Client: The target is a STAS domain-containing protein from Streptomyces: MLLVVRGHADQAAMDVLSDVIWQHTAGYRPTVLVDLRDVESIDRRALDPLLHAALRLYTSGGNIGLIAPSEPVRDVVARTGTAPLLPAYDDADCALKDLAERSPAHRR

The starting binder is a nanobody, numbered sequentially rather than by an antibody scheme: QVQLVESGGGLVQPGRSLRLSCAASGYLSENEIVAWYRQAPGKQRELVASIYRETLTSYADSVKGRFTISRDNGKNTVYLQMNSLKPEDTAVYYCNVGSSDYWGQGTQVTVSS

Here is the predicted structure of the unmutated complex.
Amino acid sequence: MLLVVRGHADQAAMDVLSDVIWQHTAGYRPTVLVDLRDVESIDRRALDPLLHAALRLYTSGGNIGLIAPSEPVRDVVARTGTAPLLPAYDDADCALKDLAERSPAHRR
Amino acid sequence: QVQLVESGGGLVQPGRSLRLSCAASGYLSENEIVAWYRQAPGKQRELVASIYRETLTSYADSVKGRFTISRDNGKNTVYLQMNSLKPEDTAVYYCNVGSSDYWGQGTQVTVSS
């Protein structure tokens, strides 16, 4: 699944994104990619809904990655120390390769 | 690299409670995911609960509403409160940090009449 966010990312917009992730990841070990290249600004707490989704994916054997996060997004990730839940990649191919190697311990 | 010690297991009757502890021997960053797993004999290890920092938690469907994972801020300890225990909760419980290959020794939980 590839999701794209553009413009200003506030907590409400990211809550909608998290709901979309939940509604469309009914299956075994989903991989979710979130393209944040075109995020022009982001609120301090806007990543919180995505962090909740990331932890749920981790617990279910799924994976999540950020694609080309813009500078405002990278700044929030650095300040909050959330990179372990939200690894970043230059493109989707890099993300898919690396996330396949990072399986949780309960993966078959 | 962090070494983990699980404790708090035992033999209990159905409907009772146990509290498991996962103590880390070194510094445990608040930015690490800590998770409880369990493995019953002849079955695959399954993820039970996970926590990121103090407040971000997730649970397997089979334990939601009965189990609570928590982490003491500033301490190297993560807990699993297990309420309303059932025979199907019988397993060796393991603690793990991140997706690391380093596992605790496990603690046996047996729920039987």

Where do they meet?

Consultant: On a largely helical patch of the target, including Leu51, His52, Leu55, Tyr58 and Thr59, plus Thr80 to Thr82 and Leu85. The binder's CDR2 loop supplies most of the contacts. All structures and binding changes here are computed predictions, not measurements.

Client: Binder Tyr52 hydrogen-bonds to the target's Gly81 backbone and lies against Thr82 and Leu85, while binder Thr57 grazes Leu55. Would a variant with Y52S and T57I bind less well than the start?

Consultant: Yes, less well in the prediction, with no reliable pose. Serine probably cannot cover the surface the ring does, but the mutations' effects can't be separated.

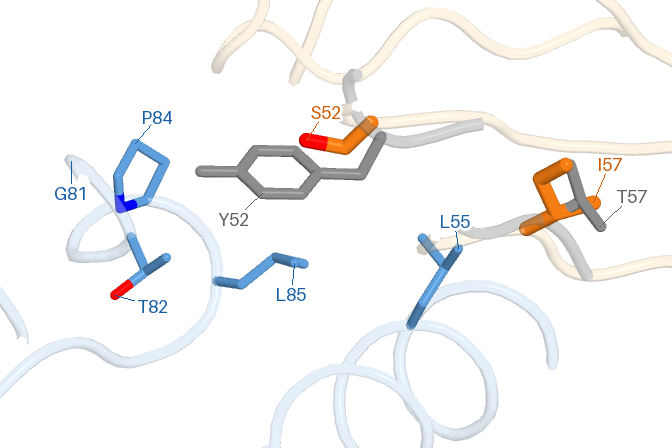
Y52S and T57I, laid onto the earlier pose near target Leu55, Gly81 and Leu85, with old side chains gray, new ones orange and target residues blue. Dashes in these pictures mark polar contacts in a single prediction; only those that persist from model to model count as bonds in the text.

Client: Binder Ile33, in CDR1, touches target Tyr58 and Leu85. Binder Ser50 touches Tyr58 and hydrogen-bonds to Thr59. Rate I33V with S50N: helps, hurts, or neutral?

Consultant: It is predicted to hurt, and the placement becomes uncertain. Valine may leave a gap, or asparagine may crowd its neighbors.

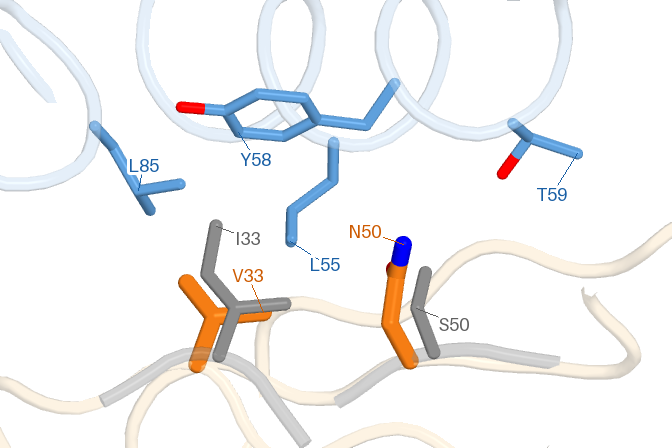
I33V and S50N beside target Tyr58, Thr59 and Leu85.

Client: Binder Ser58 rests on target Leu55 and Thr59, hydrogen-bonding to the latter. How does predicted affinity change with S58D plus I33L, at the Tyr58 and Leu85 contact?

Consultant: Predicted affinity falls, without a dependable pose. One mutation adds charge and the other moves a branch point, and this pair alone can't show which matters.

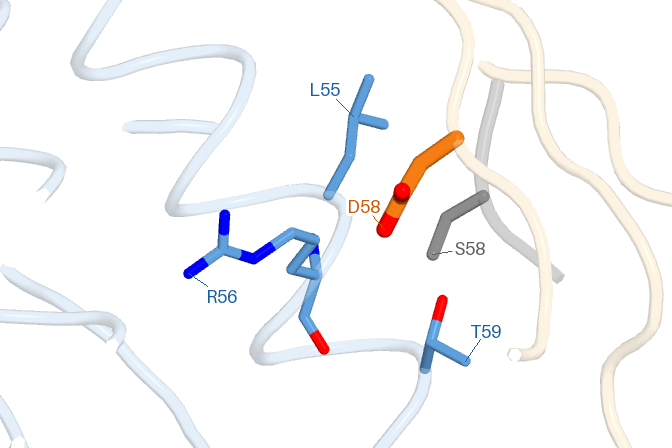
S58D beside target Leu55, Arg56 and Thr59.

Client: Binder Arg53 hydrogen-bonds to the target's Thr80 backbone. Does R53I make a better or a worse binder?

Consultant: A worse one, as modelled, with no settled position. Isoleucine's side chain cannot donate a hydrogen bond, which may explain it.

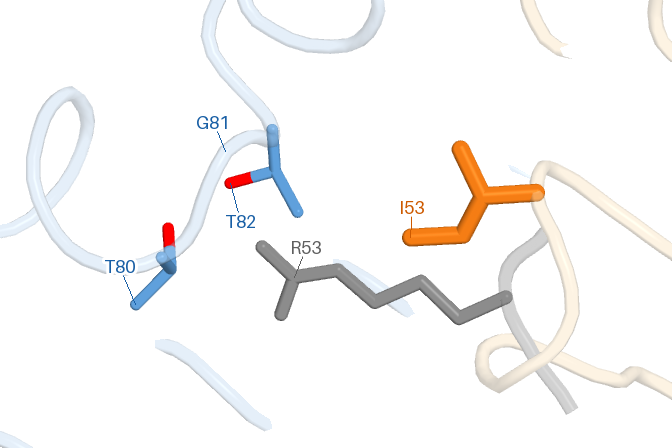
R53I beside target Thr80, Gly81 and Thr82.

Client: Would R53Y, replacing that same Thr80 contact, weaken binding?

Consultant: Yes, it is expected to, and the pose is again doubtful. Tyrosine can donate a hydrogen bond, so arginine's flexible reach or charge may also count.

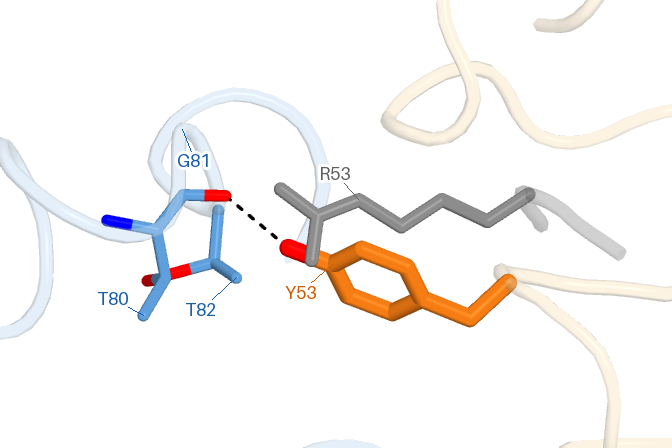
R53Y beside target Thr80, Gly81 and Thr82.

Client: How do you rate S58D alone, replacing the serine against target Leu55 and Thr59?

Consultant: It helps in the prediction and becomes the current lead. Binder Asp58 keeps the Leu55 contact and forms a salt bridge with target Arg56, the likely source of the gain. The pose shifts too. Binder Tyr37, Arg53 and Thr57 gain hydrogen bonds to target Thr59, Gly81 and His52, respectively. Binder Ser50 loses its bond to Thr59, and Tyr52 lets go of Gly81 and Thr82. In hindsight, I33L looks like the liability in the earlier pair.

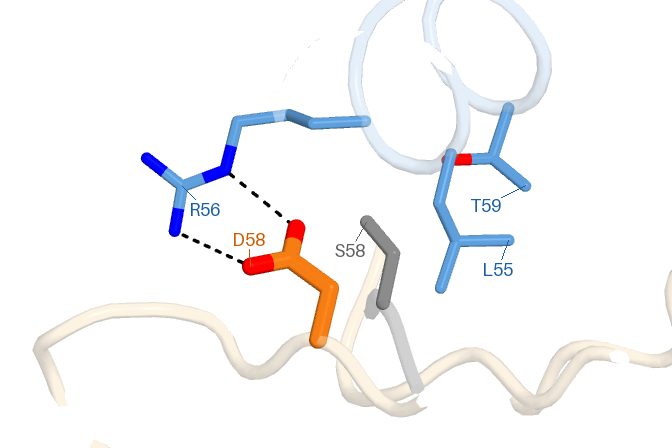
S58D beside target Leu55, Arg56 and Thr59.

Client: Binder Tyr52 now rests on target Leu85, and Ser99, in CDR3, only brushes Tyr58 and Thr59. What do Y52F and S99F together do to affinity?

Consultant: Predicted affinity rises, making this the current lead. Binder Phe52 covers target Pro84 and Leu85, and Phe99 meets Tyr58 and Leu85, although the Thr57 bond to His52 goes. Two nonpolar rings plausibly bury this greasy patch better, but the credit belongs to the pair.

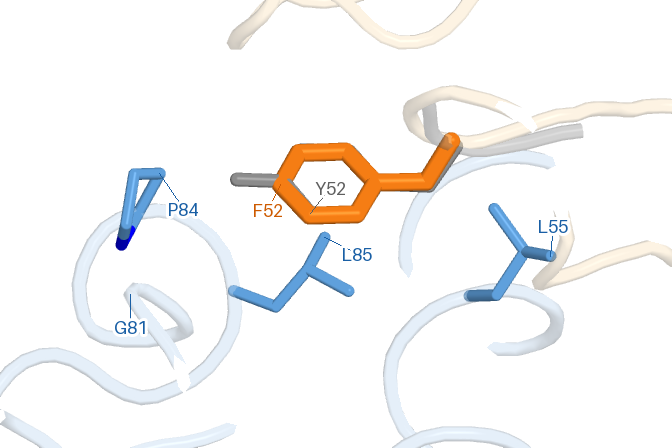
Y52F beside target Leu55, Gly81, Pro84 and Leu85.

Client: Binder Asp58 touches target Leu55 and pairs with Arg56, while Phe99 sits on Tyr58 and Leu85. Is the D58N, F99Y variant better or worse?

Consultant: Far worse by prediction, with no trustworthy pose. Asparagine has aspartate's size without its charge, so the salt bridge is a suspect, though the added hydroxyl could also matter.

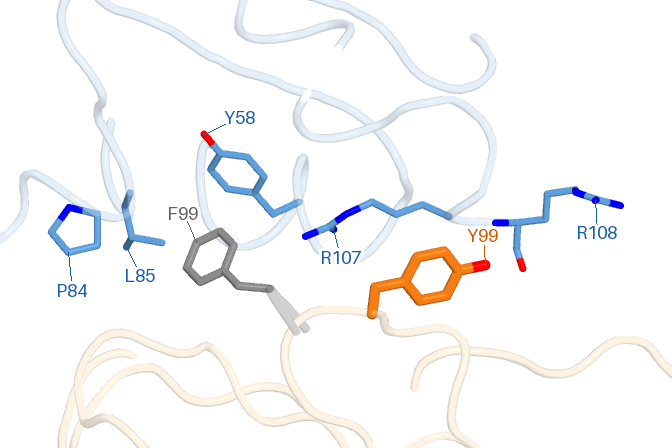
F99Y, laid onto the earlier pose near target Tyr58, Pro84 and Leu85.

Client: Would F99Y alone, changing the ring on target Tyr58 and Leu85, bind less well than the current lead?

Consultant: No, it is predicted to bind about as well, so Phe99 stays. The tyrosine lies instead against target Thr59, Ser60 and Gly61. Since it is tolerated, the previous loss probably comes mainly from D58N.

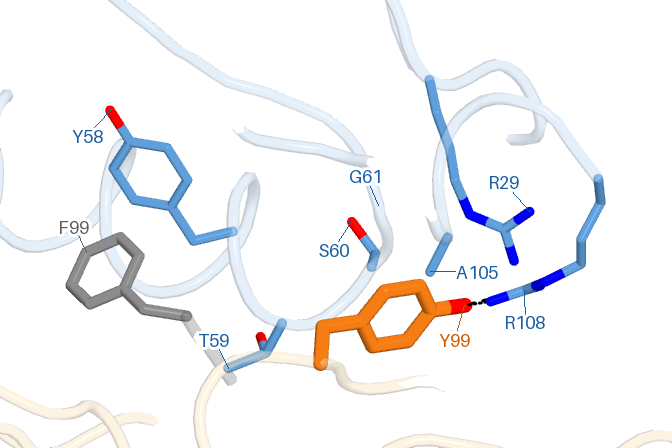
F99Y, with the old binder laid onto the new pose, near target Tyr58, Thr59, Ser60 and Gly61.

Client: Binder Ile33 currently touches target Leu55, Tyr58 and Leu85. Does I33Y help, hurt, or make no difference?

Consultant: It is computed to help and becomes the current lead. Binder Tyr33 lies against target Leu55, Tyr58 and Thr59, and hydrogen-bonds to His106 and the Tyr58 backbone. A ring with a polar tip seems to suit this spot, supplying both packing and bonding. Binder Tyr59 also gains a backbone hydrogen bond to target Arg56, and Phe99 reaches Pro84, while Asp58 leaves Leu55.

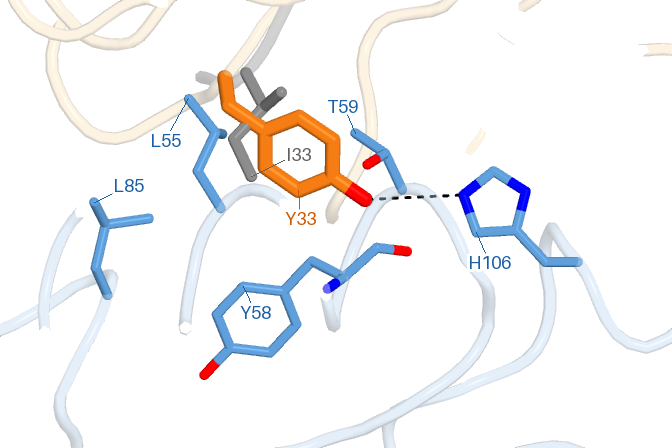
I33Y beside target Leu55, Tyr58, Thr59, Leu85 and His106.

Client: Binder Ser50 now touches target Leu55, and Phe52 covers Pro84 and Leu85. Describe the effect of S50M with F52L.

Consultant: Predicted affinity falls sharply, and no convincing pose emerges. Methionine may be too bulky, or leucine a poor substitute for a flat ring, or both.

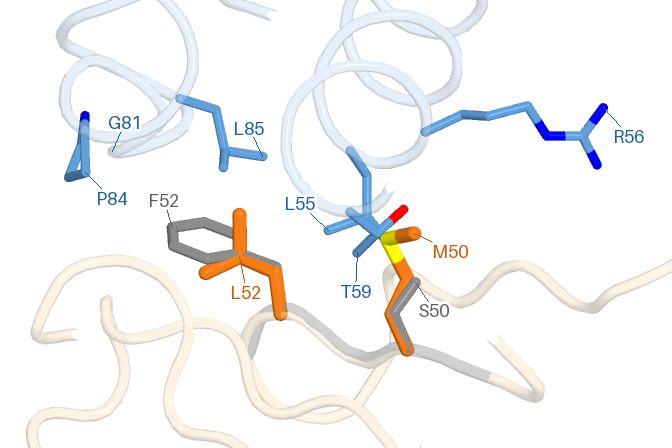
S50M and F52L, laid onto the earlier pose near target Leu55, Pro84 and Leu85.

Client: Binder Tyr59 makes that backbone hydrogen bond to target Arg56. Does Y59R give a better or a worse binder?

Consultant: Neither; it stays comparable in the prediction, and the current lead stands. The new arginine only skims target Arg56, which suggests that neither the tyrosine ring nor that bond contributes much.

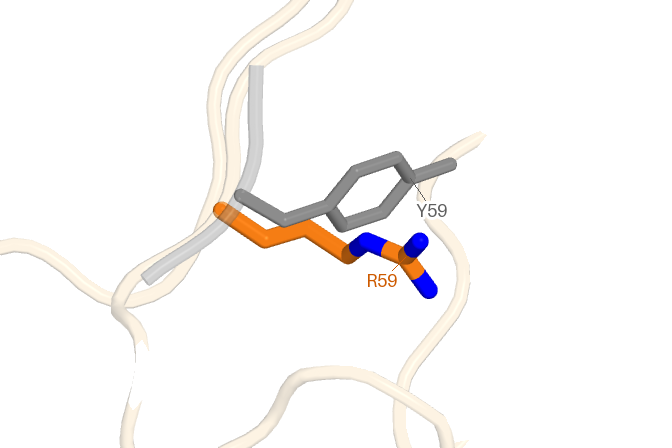
Y59R, with no target residue close enough to be drawn.

Client: Binder Gly98, in CDR3, has no consistent target contact in the current lead. Would G98V bind less well?

Consultant: Yes, much less well as modelled, with an unreliable pose. The contacts don't explain this. Glycine may allow a backbone shape or a close approach that valine prevents.

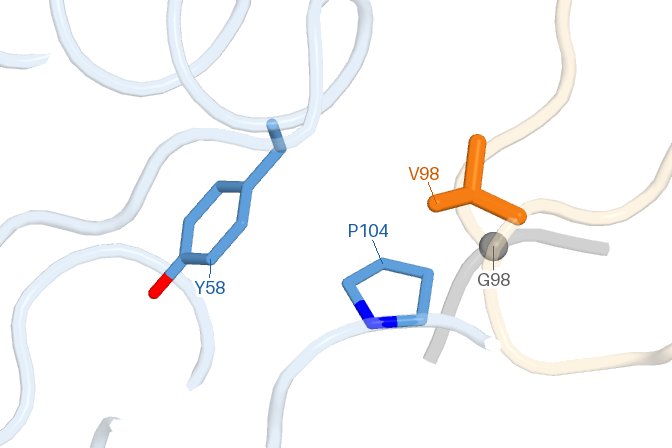
G98V near target Tyr58 and Pro104.

Client: Binder Phe52 and Phe99 both touch target Pro84 and Leu85, and Phe99 also touches Tyr58. What's your rating for F52L with F99S?

Consultant: The pair is predicted to hurt badly. The pose shifts, with binder Leu52 on target Leu55 and Leu85, and Ser99 just grazing Pro104 and His106. Binder Arg53 regains its Thr80 bond, but Leu56 leaves His52 and Tyr59 loses its Arg56 bond. Neither mutated residue covers Pro84, so lost nonpolar burial is a likely cause.

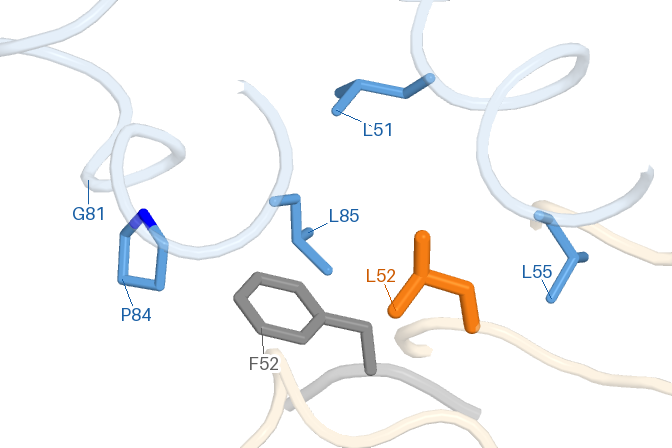
F52L beside target Leu55, Pro84 and Leu85.

Client: How does affinity respond to F52K, replacing just the binder's ring on target Pro84 and Leu85?

Consultant: Predicted affinity drops steeply, with no credible pose. Lysine would bring a charge to a nonpolar surface while removing the ring, both probably costly.

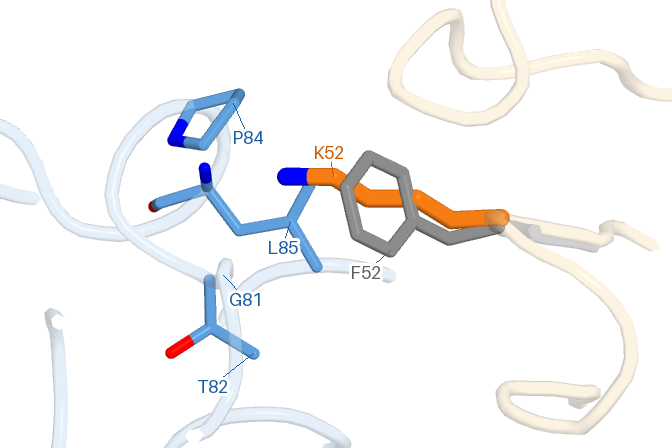
F52K, laid onto the earlier pose near target Gly81, Thr82, Pro84 and Leu85.

Client: Binder Tyr33 touches target Leu55, Tyr58 and Thr59, with hydrogen bonds to the Tyr58 backbone and His106. Is Y33M better or worse?

Consultant: Far worse, by prediction. Methionine touches the same three residues, and binder Asp58 regains target Leu55, but both hydrogen bonds vanish. Those bonds, perhaps with the ring's rigidity, appear to matter beyond simple contact.

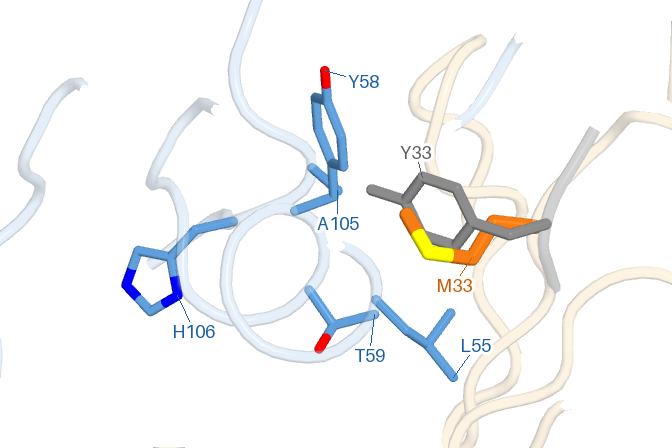
Y33M beside target Leu55, Tyr58, Thr59 and His106.

Client: Binder Asn31, in CDR1, touches target Pro84, and Asp58 has its salt bridge to Arg56. Would N31D with D58A bind less well than the current lead?

Consultant: Yes, the predicted loss is large. The pose shifts, leaving binder Asp31 without a stable contact and Ala58 against target Leu3. Binder Tyr33 comes off target Tyr58 and Thr59, and Tyr37 loses its Thr59 bond. Removing the salt bridge may unseat the binder, though N31D could contribute.

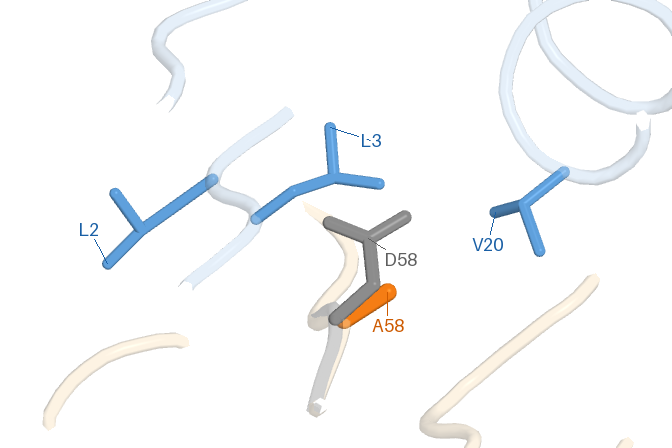
D58A, with the old binder laid onto the new pose, near target Leu2, Leu3 and Val20.

Client: Which design comes out best overall?

Consultant: The one carrying I33Y, Y52F, S58D and S99F. It is predicted to bind far better than the start, with moderate confidence in the interface.

Its sequence is: QVQLVESGGGLVQPGRSLRLSCAASGYLSENEYVAWYRQAPGKQRELVASIFRETLTDYADSVKGRFTISRDNGKNTVYLQMNSLKPEDTAVYYCNVGFSDYWGQGTQVTVSS

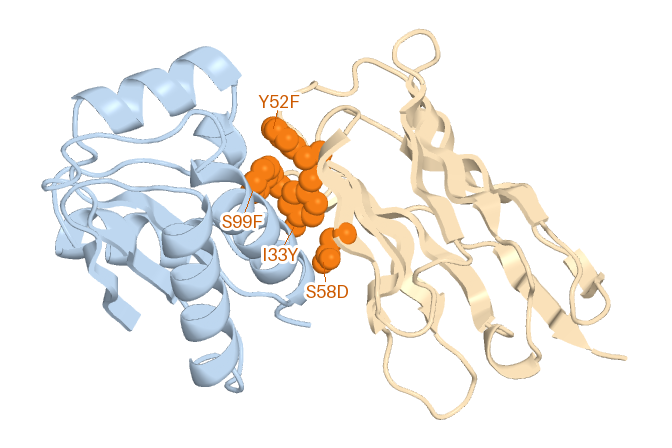
The final complex, with the target pale blue, the binder pale orange and side chains that differ from the start as orange spheres.

Client: So what does this target want from a binder?

Consultant: The predictions favor an acidic residue at binder position 58, facing target Arg56, and tyrosine at 33, which both packs and hydrogen-bonds. They favor aromatic rings at 52 and 99, with phenylalanines covering target Pro84 and Leu85 and tyrosine tolerated at 99. Binder Arg53 is best kept for its bond to the target backbone, and Gly98 probably for its shape. Binder Leu56, against target Leu51, His52 and Leu55, and the framework's Tyr37 and Leu47, at Thr59, complete the core but are untested. Binder position 59 accepts arginine as well as tyrosine.

The predictions disfavor lysine at 52, methionine at 33, isoleucine or tyrosine at 53, and valine at 98. Neutralizing Asp58, shrinking the ring at 52 or enlarging Ser50 also looks risky, though that evidence comes from paired mutations.